Engineer: The target is a bacterial probable Fe(2+)-trafficking protein: MADTVFCVKTQKEGEKLPRPPFPNELGQRIHDSISQDGWRLWIAHSTMLINEFRIDVSSKQGTEFLLKQCEEFFFGEGSELPPDFKPADASEDGEGS

The starting minibinder is: SEEESDARERRYRRFMRFFRQLYEKLRDRMSPKDRRLVERVLRRRLSEDEVYDLAELIFEFAVRMLEATSPEEREEAMREFIEKLMELARRILR

Backbone model:
């Protein structure tokens, strides 16, 4: 059975990641306070950032940007999504009908 | 709903395009046999769990590349990524 954690991103209890996603301080913070559901949100968000900004993940600059965004995504002030950002359809039903 | 399905499909296609671009940058470090495995994965419809595993592996690689302080560490990060990618590809294609 998987352990659970109260996820600071989703504001709900969820399954912990089985291990820290990276072997550094940020990875440990994520393991301690982010659920698998929260992590999946970041993975999806990161793919949007990569495509939107044409980020080269094999470069130091691109990776530094992503890692900064990861930290801000989970732990930055105002880490919640902007009220009107991309939402034109954030909720697929609520916006456009 | 149809709109929800369309949005999910667009995100999937964007991710697979990103993965293809990364593969193109790294393919010269792979054997012809390994390249064929990855190309088969690129043509396959991946499940959500498979996409998650792949994306997580890619992000782990990016962080290792960031933390590398020498050419040797960069080469090791690339080698480890390719090894893990081949393991994942074999599971997907099994």
């Amino acid at each position: 059975m998987a352990d659970t954690v109260f996820c600071v991103k989703t504001q709900k209890e969820g399954e912990k990641l089985p291990r820290p996603p990276f072997p550094n301080e940020l990875g440990q913070r994520i393991h301690d306070s982010i659920s698998q559901d929260g992590w999946r949100l970041w993975i999806a968000h990161s793919t949007m950032l990569i495509n939107e900004f044409r980020i080269d993940v094999s470069s130091k600059q691109g990776t530094e940007f992503l890692l900064k965004q990861c930290e801000e995504f989970f732990f930055g002030e105002g880490s919640e999504l902007p009220p009107d950002f991309k939402p034109a359809d954030a909720s697929e039903d609520g916006e456009g009908s | 709903s149809e709109e929800e399905s369309d949005a999910r499909e667009r995100r999937y296609r964007r991710f697979m395009r990103f993965f293809r671009q990364l593969y193109e940058k790294l393919r010269d470090r792979m054997s012809p046999k390994d390249r064929r495995l990855v190309e088969r994965v690129l043509r396959r419809r991946l499940s959500e769990d498979e996409v998650y595993d792949l994306a997580e592996l890619i992000f782990e690689f990016a962080v290792r590349m960031l933390e590398a302080t020498s050419p040797e560490e960069r080469e090791e990060a690339m080698r480890e990524f390719i090894e893990k990618l081949m393991e994942l590809a074999r599971r997907i294609l099994r």

Analyst: All structures and changes in binding here are computed, not measured.

Engineer: Is Ala55→Glu + Glu56→Leu + Phe59→Tyr expected to weaken the starting design's binding?

Analyst: Yes, weaker binding is expected. In the binder's third helix, Phe59 packs against the target's Phe22, Trp39, Trp42 and Cys70, while Ala55 and Glu56 graze its Ile43. The mutant has no reliable pose. A hydroxyl may suit that greasy patch poorly, but any of the three replacements could be responsible.

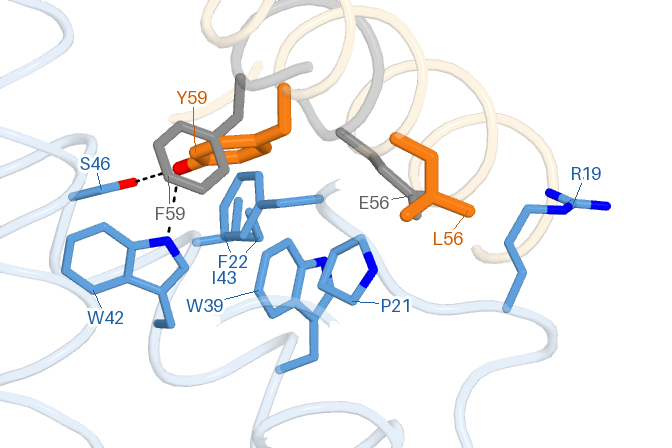
Phe59→Tyr and Glu56→Leu near the target's Phe22, Trp39, Trp42 and Ile43, with old side chains gray, new ones orange and target residues blue. The close-ups each come from a single predicted structure, whose polar contacts are dashed; the text follows the consensus of the predictions, so the two can differ.

Engineer: Is Leu57→Ala favourable for binding?

Analyst: It is predicted to be neutral, so the baseline stays. Neither side chain at this third-helix position steadily touches the target. Elsewhere, binder Arg11 gains a salt bridge to target Asp89, and binder Leu22 leaves target Val57.

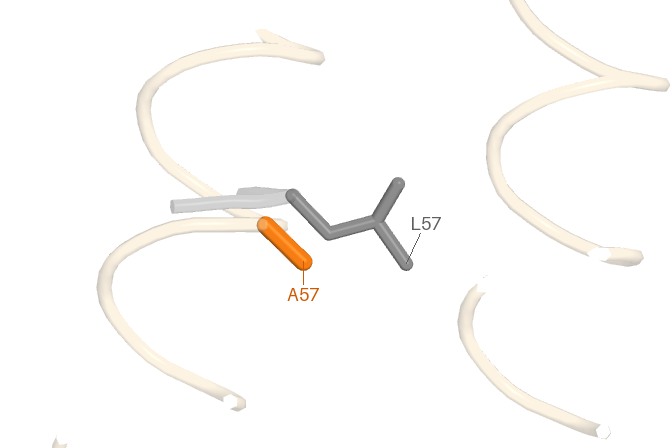
Leu57→Ala, with no target residue near enough to draw.

Engineer: Is Glu3→Ile predicted to bind more strongly?

Analyst: No, it appears comparable in the predictions and is not kept. This position at the start of the first helix has no lasting target contact either way. Binder Leu22 again leaves target Val57, at little apparent cost.

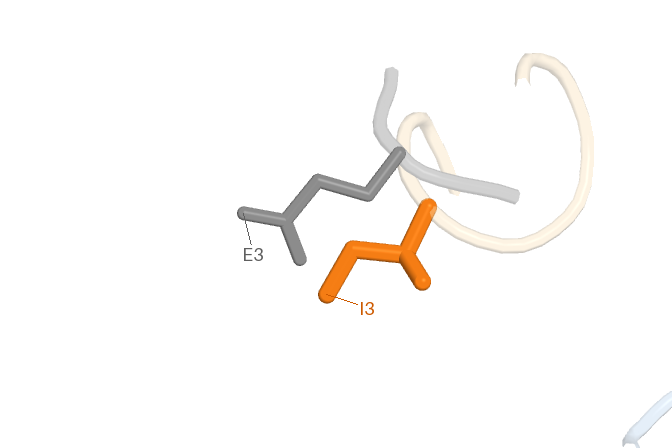
Glu3→Ile, with the old binder laid onto the new pose and no target residue within drawing range.

Engineer: Is the Arg14→Thr mutant expected to bind less well than the baseline?

Analyst: No, comparable binding is expected, and the baseline stands. Both side chains pack from the first helix against target Asn51. Binder Arg17 gains a hydrogen bond to Asn51, perhaps offsetting a lost backbone hydrogen bond between binder Ala62 and target Thr63.

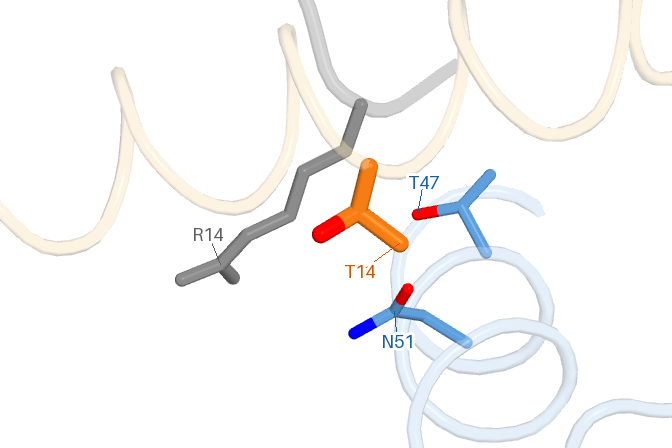
Arg14→Thr beside the target's Thr47 and Asn51.

Engineer: Does Phe18→Glu + Glu56→Leu + Met65→Tyr help?

Analyst: No, it is predicted to be unfavourable. First-helix Phe18 rests on the target's Ile50 and Val57, while third-helix Met65 only brushes its Ser58. No trustworthy pose remains. Placing a charge against hydrophobic residues could hurt, though this is also the second setback containing Glu56→Leu.

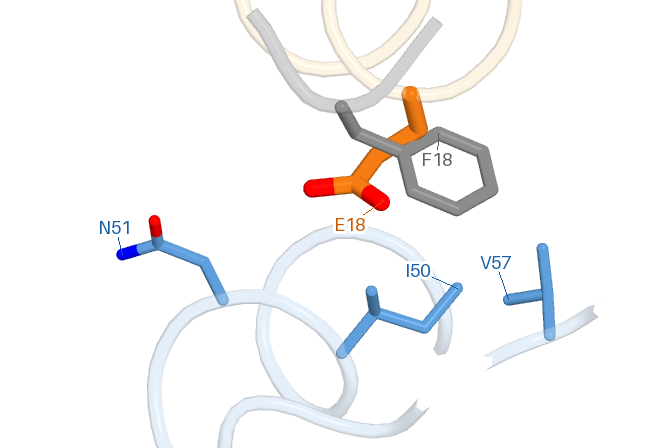
Phe18→Glu near the target's Ile50, Asn51 and Val57.

Engineer: Is stronger binding predicted for Arg14→Asn + Glu56→Met + Phe59→Arg?

Analyst: No, it is predicted to bind more weakly, and its placement is uncertain. Arginine brings a charge where binder Phe59 meets the target's aromatic cluster. That is a plausible cause, but the other replacements cannot be excluded.

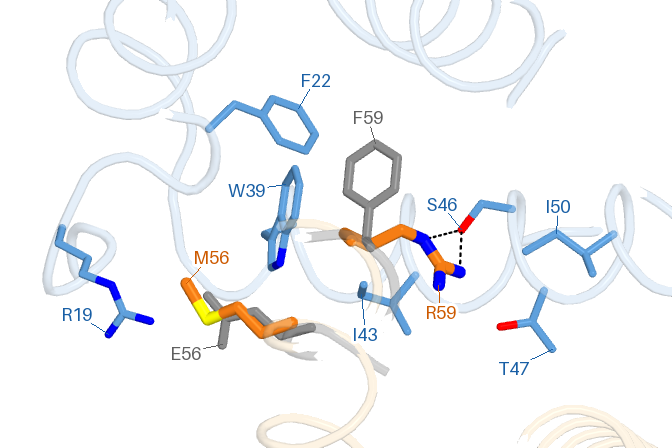
Phe59→Arg and Glu56→Met near the target's Phe22, Trp39 and Ile43.

Engineer: Is Glu4→Tyr + Tyr52→Trp + Ile58→Met expected to bind less well than the baseline?

Analyst: Yes, weaker binding is expected. In the baseline, third-helix Tyr52 lies against target Arg40, binder Ile58 skims target Val57, and binder Glu4 has no steady partner. Tryptophan might be too bulky, but without a dependable pose the cause stays open.

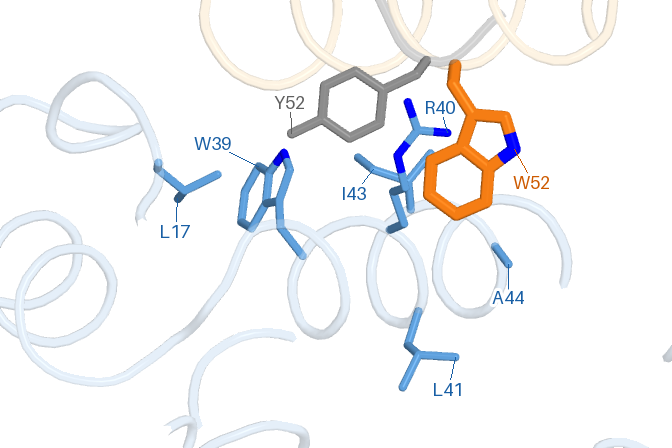
Tyr52→Trp near the target's Trp39, Arg40, Ile43 and Ala44.

Engineer: Is Glu3→Ala + Phe15→Ile + Tyr52→Glu a favourable combination?

Analyst: No, the prediction is unfavourable, with no clear pose. It removes two binder rings, first-helix Phe15 from target Thr47 and Tyr52 from target Arg40. Glutamate could in principle pair with that arginine, but nothing here shows it doing so.

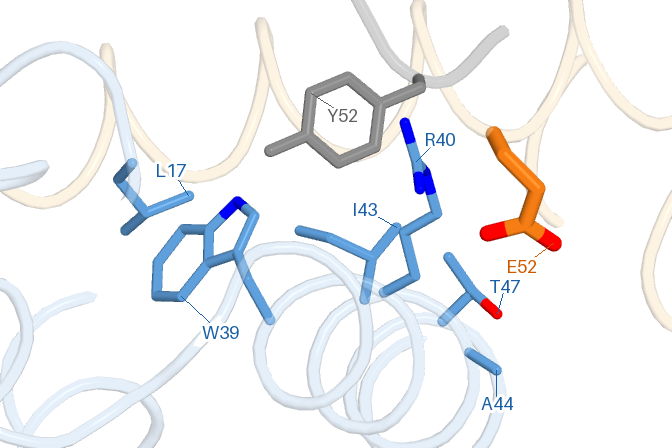
Tyr52→Glu near the target's Arg40, Ile43, Ala44 and Thr47.

Engineer: Is Phe15→Ile alone predicted to bind more strongly?

Analyst: Yes, it is predicted to bind far more strongly, and it becomes the baseline. Isoleucine keeps the contact with target Thr47 and adds Ile50. The pose shifts: binder Arg11 reaches target Thr47, and binder Arg14 reaches target Ile50 and Arg54. The binder's Leu22, Lys25 and Ala62 give up packing, a salt bridge and a hydrogen bond, respectively. The smaller, branched side chain probably lets the first helix seat better. The previous setback therefore likely involves the accompanying replacements.

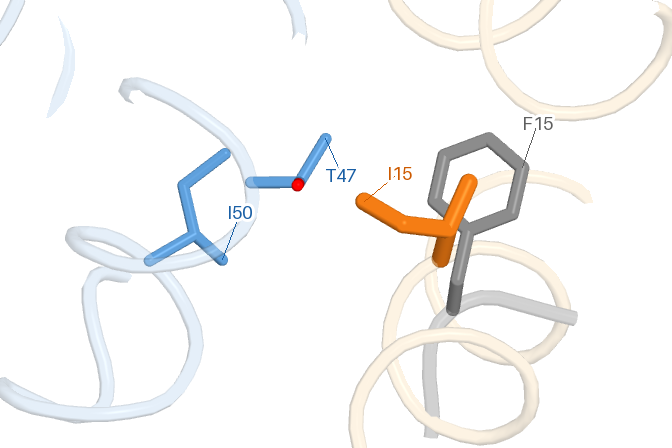
Phe15→Ile beside the target's Thr47 and Ile50, with the old binder laid onto the new pose.

Engineer: Is weaker binding expected from Tyr52→Glu + Glu67→Ser + Glu72→Ala?

Analyst: Yes, much weaker binding is predicted, with no convincing pose. In the baseline, binder Tyr52 covers the target's Arg40, Ile43 and Ala44, and third-helix Glu67 hydrogen-bonds to its Asn24. Fourth-helix Glu72 has no stable contact. Losing the ring or the polar side chain's reach could each matter.

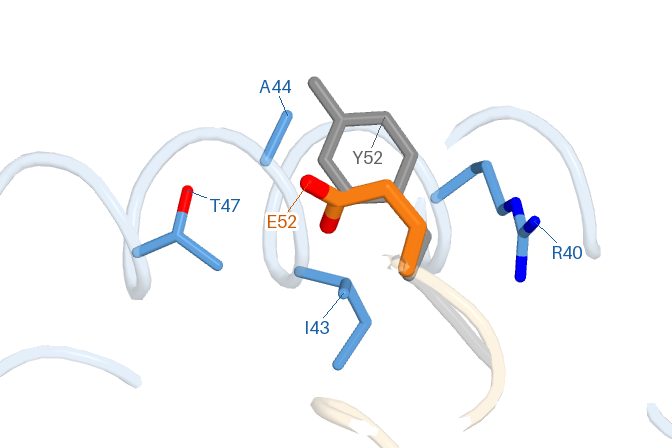
Tyr52→Glu near the target's Arg40, Ile43 and Ala44, with the mutant laid onto the earlier pose.

Engineer: Does Phe59→Trp favour binding?

Analyst: No, it is predicted to be very unfavourable. Binder Phe59 nestles among the target's Phe22, Trp39, Trp42 and Leu66, whereas tryptophan yields no reliable pose. Since both are aromatic, the site seems selective for size and shape.

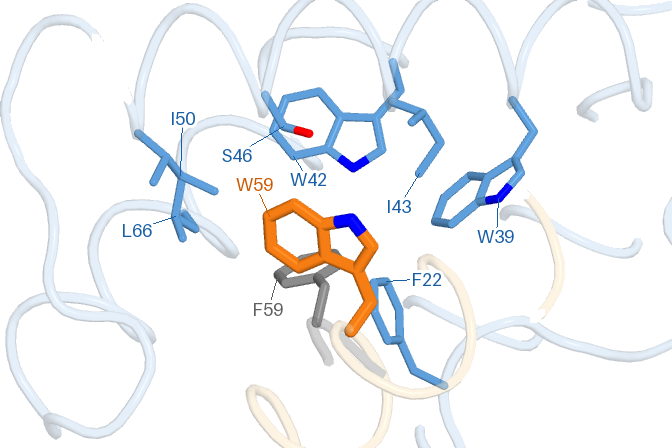
Phe59→Trp among the target's Phe22, Trp39, Trp42 and Leu66.

Engineer: Is Ala62→Gly predicted to strengthen binding?

Analyst: Yes, a large gain is predicted, and it is carried forward. Alanine in the third helix presses on target Thr63, which glycine only grazes. Meanwhile, binder Phe18 gains packing with target Ile55, and binder Lys25 hydrogen-bonds to target Ser58. Glycine usually destabilizes helices, but removing the methyl may let the two proteins settle together.

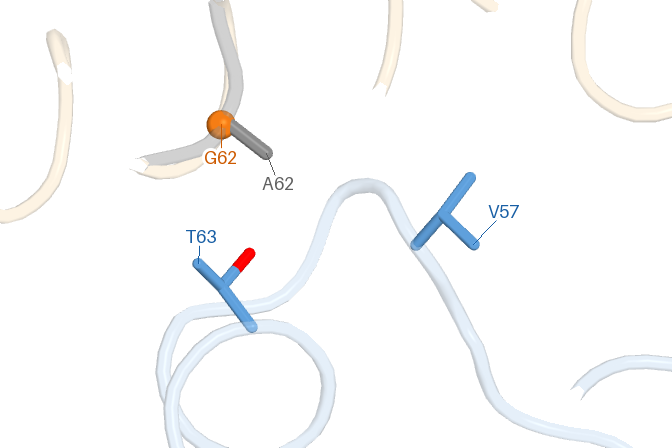
Ala62→Gly near the target's Val57 and Thr63.

Engineer: Is Glu56→Asp expected to bind less well than this baseline?

Analyst: Yes, far weaker binding is expected. Binder Glu56 now hydrogen-bonds to target Trp39, forms a salt bridge with target Arg40, and packs against Trp39 and Ile43. With aspartate the pose is unresolved. It keeps the charge but is a carbon shorter, suggesting that reach matters.

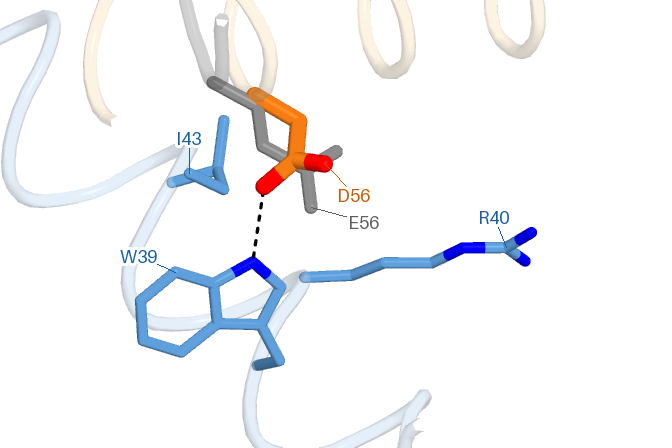
Glu56→Asp beside the target's Trp39, Arg40 and Ile43.

Engineer: Is Ala55→Ser a favourable replacement?

Analyst: No, it is predicted to be highly unfavourable. Both side chains lightly touch the target's Ile43 and Thr47. However, binder Tyr52 loses target Ala44 and Thr47, and binder Asp49 loses a backbone hydrogen bond with target Arg40. A hydroxyl may disturb this snug stretch, though its own contacts do not explain so large a drop.

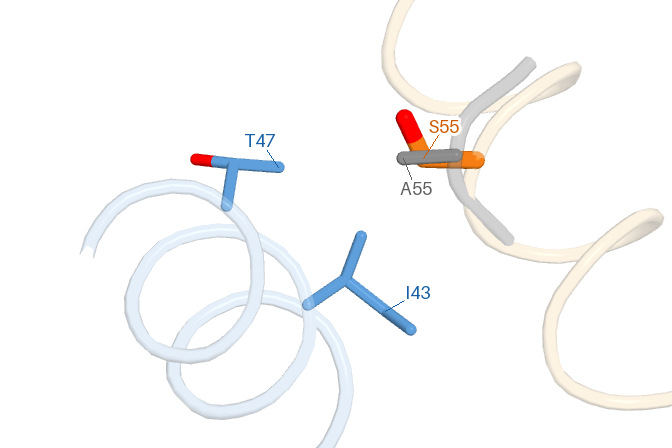
Ala55→Ser facing the target's Ile43 and Thr47.

Engineer: Is Glu56→Leu by itself predicted to bind more strongly?

Analyst: No, it is predicted to bind far more weakly and cannot be placed with confidence. Leucine offers hydrophobic bulk but cannot reproduce the bonds to the target's Trp39 and Arg40. Together with the aspartate result, this suggests the position needs both length and charge.

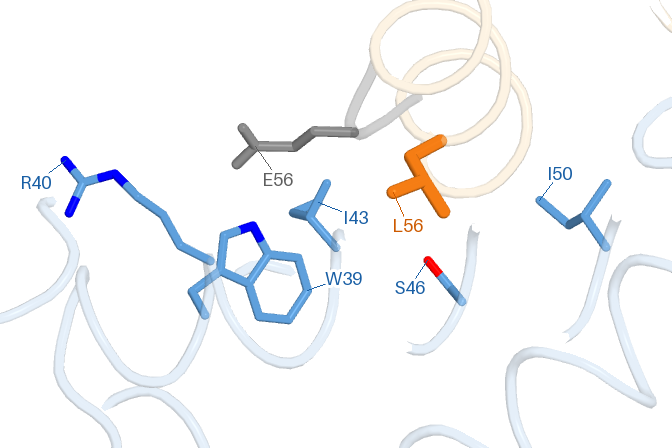
Glu56→Leu near the target's Trp39, Arg40 and Ile43.

Engineer: Is Arg14→Asp + Ala55→His + Gly62→Ser expected to weaken binding?

Analyst: Yes, a large loss is expected. Binder Arg14 packs on the target's Ile50, Asn51 and Arg54 and hydrogen-bonds to Asn51. Aspartate removes the like charge near Arg54 but hardly reaches Asn51. Binder His55 presses on target Ile43 and Thr47, while binder Ser62 contacts target Thr63 and hydrogen-bonds to the Val57 backbone. Yet binder Ile15 loses target Thr47 and Ile50, and binder Phe18 loses target Ile55. Added bulk may wedge the first helix away, although no replacement is isolated.

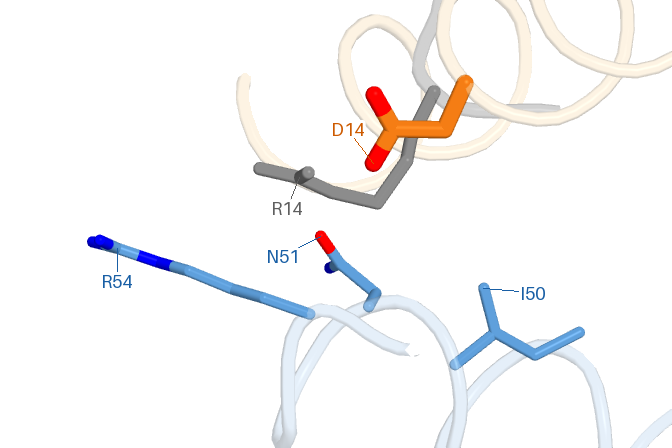
Arg14→Asp near the target's Ile50, Asn51 and Arg54.

Engineer: Does Phe18→Ser + Gln21→Lys + Ile58→Met favour binding?

Analyst: Yes, it is predicted to be favourable and becomes the baseline. Binder Phe18 spreads over the target's Ile50, Ile55, Asp56 and Val57. Serine still packs on Val57 and hydrogen-bonds to its backbone and to Asp56. In the same helix, Lys21 forms a salt bridge with target Asp56, where glutamine has no steady partner. Binder Met58 touches target Val57 less than isoleucine does. Elsewhere, binder Glu60 gains target Trp39, while binder Arg14 and Lys25 release target Asn51 and Ser58, respectively. Polar pairing seems to suit this loop, but the credit cannot be divided.

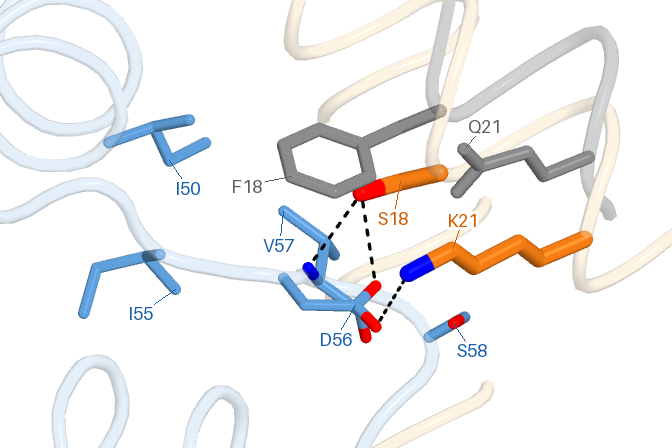
Phe18→Ser and Gln21→Lys near the target's Ile55, Asp56, Val57 and Ser58.

Engineer: Is stronger binding predicted for Arg10→Glu + Arg11→Tyr + Phe59→Tyr?

Analyst: No, it is predicted to bind far more weakly, so the baseline holds. In the first helix, Glu10 packs on target Asn51, which Arg10 only brushes. Tyr11 keeps target Thr47, trades Met48 for Ile50, and makes a backbone hydrogen bond with Asn51. Binder Tyr59 hydrogen-bonds to the backbone of target Leu66 and Leu67 but loses phenylalanine's packing on Trp39, Trp42 and Cys70. Binder Ile15 also slides from target Thr47 and Ile50 to Val57. The new bonds apparently fail to repay the lost packing, whichever replacement drives it.

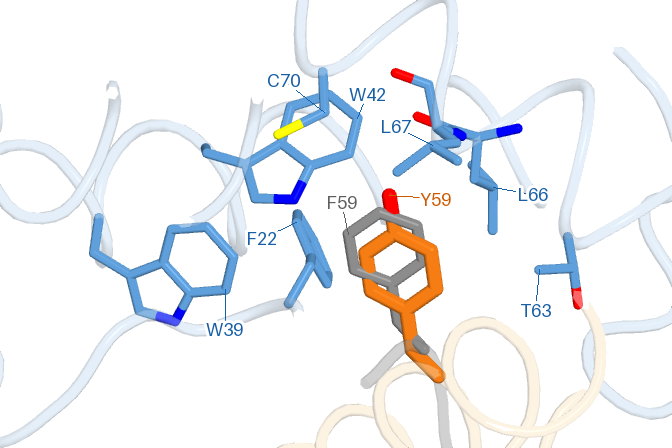
Phe59→Tyr among the target's Phe22, Trp39, Trp42, Leu66, Leu67 and Cys70.

Engineer: Which design is best overall?

Analyst: The one carrying Phe15→Ile + Phe18→Ser + Gln21→Lys + Ile58→Met + Ala62→Gly. It has a confidently modelled interface and is predicted to bind far better than the start.

Its sequence is: SEEESDARERRYRRIMRSFRKLYEKLRDRMSPKDRRLVERVLRRRLSEDEVYDLAELMFEFGVRMLEATSPEEREEAMREFIEKLMELARRILR

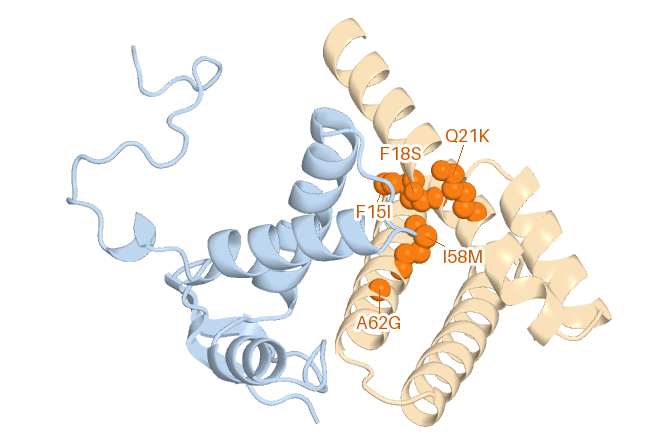
The final complex, with the target pale blue, the binder pale orange and side chains that differ from the start as orange spheres.

Engineer: What does this target want from a binder?

Analyst: On the binder's third helix, the predictions favor Phe59 in the hydrophobic site around the target's Phe22, Trp39 and Trp42, and Glu56 reaching its Trp39 and Arg40. Binder Tyr52, Asp49 and Asp53 also engage Arg40, and binder Glu67 meets target Asn24, though none is tested alone. Small residues are favored where the helix passes close: Ala55 facing target Ile43 and Thr47, and Gly62 facing target Thr63.

On the first helix, they favor a compact, branched hydrophobe, Ile15, against target Thr47 and Ile50. Binder Ser18 and Lys21 supply polar partners for target Asp56, with support only as part of a combination.

The predictions argue against enlarging binder Phe59, shortening Glu56 or removing its charge, and making Ala55 polar. Extra contacts are best avoided when they displace the central packing.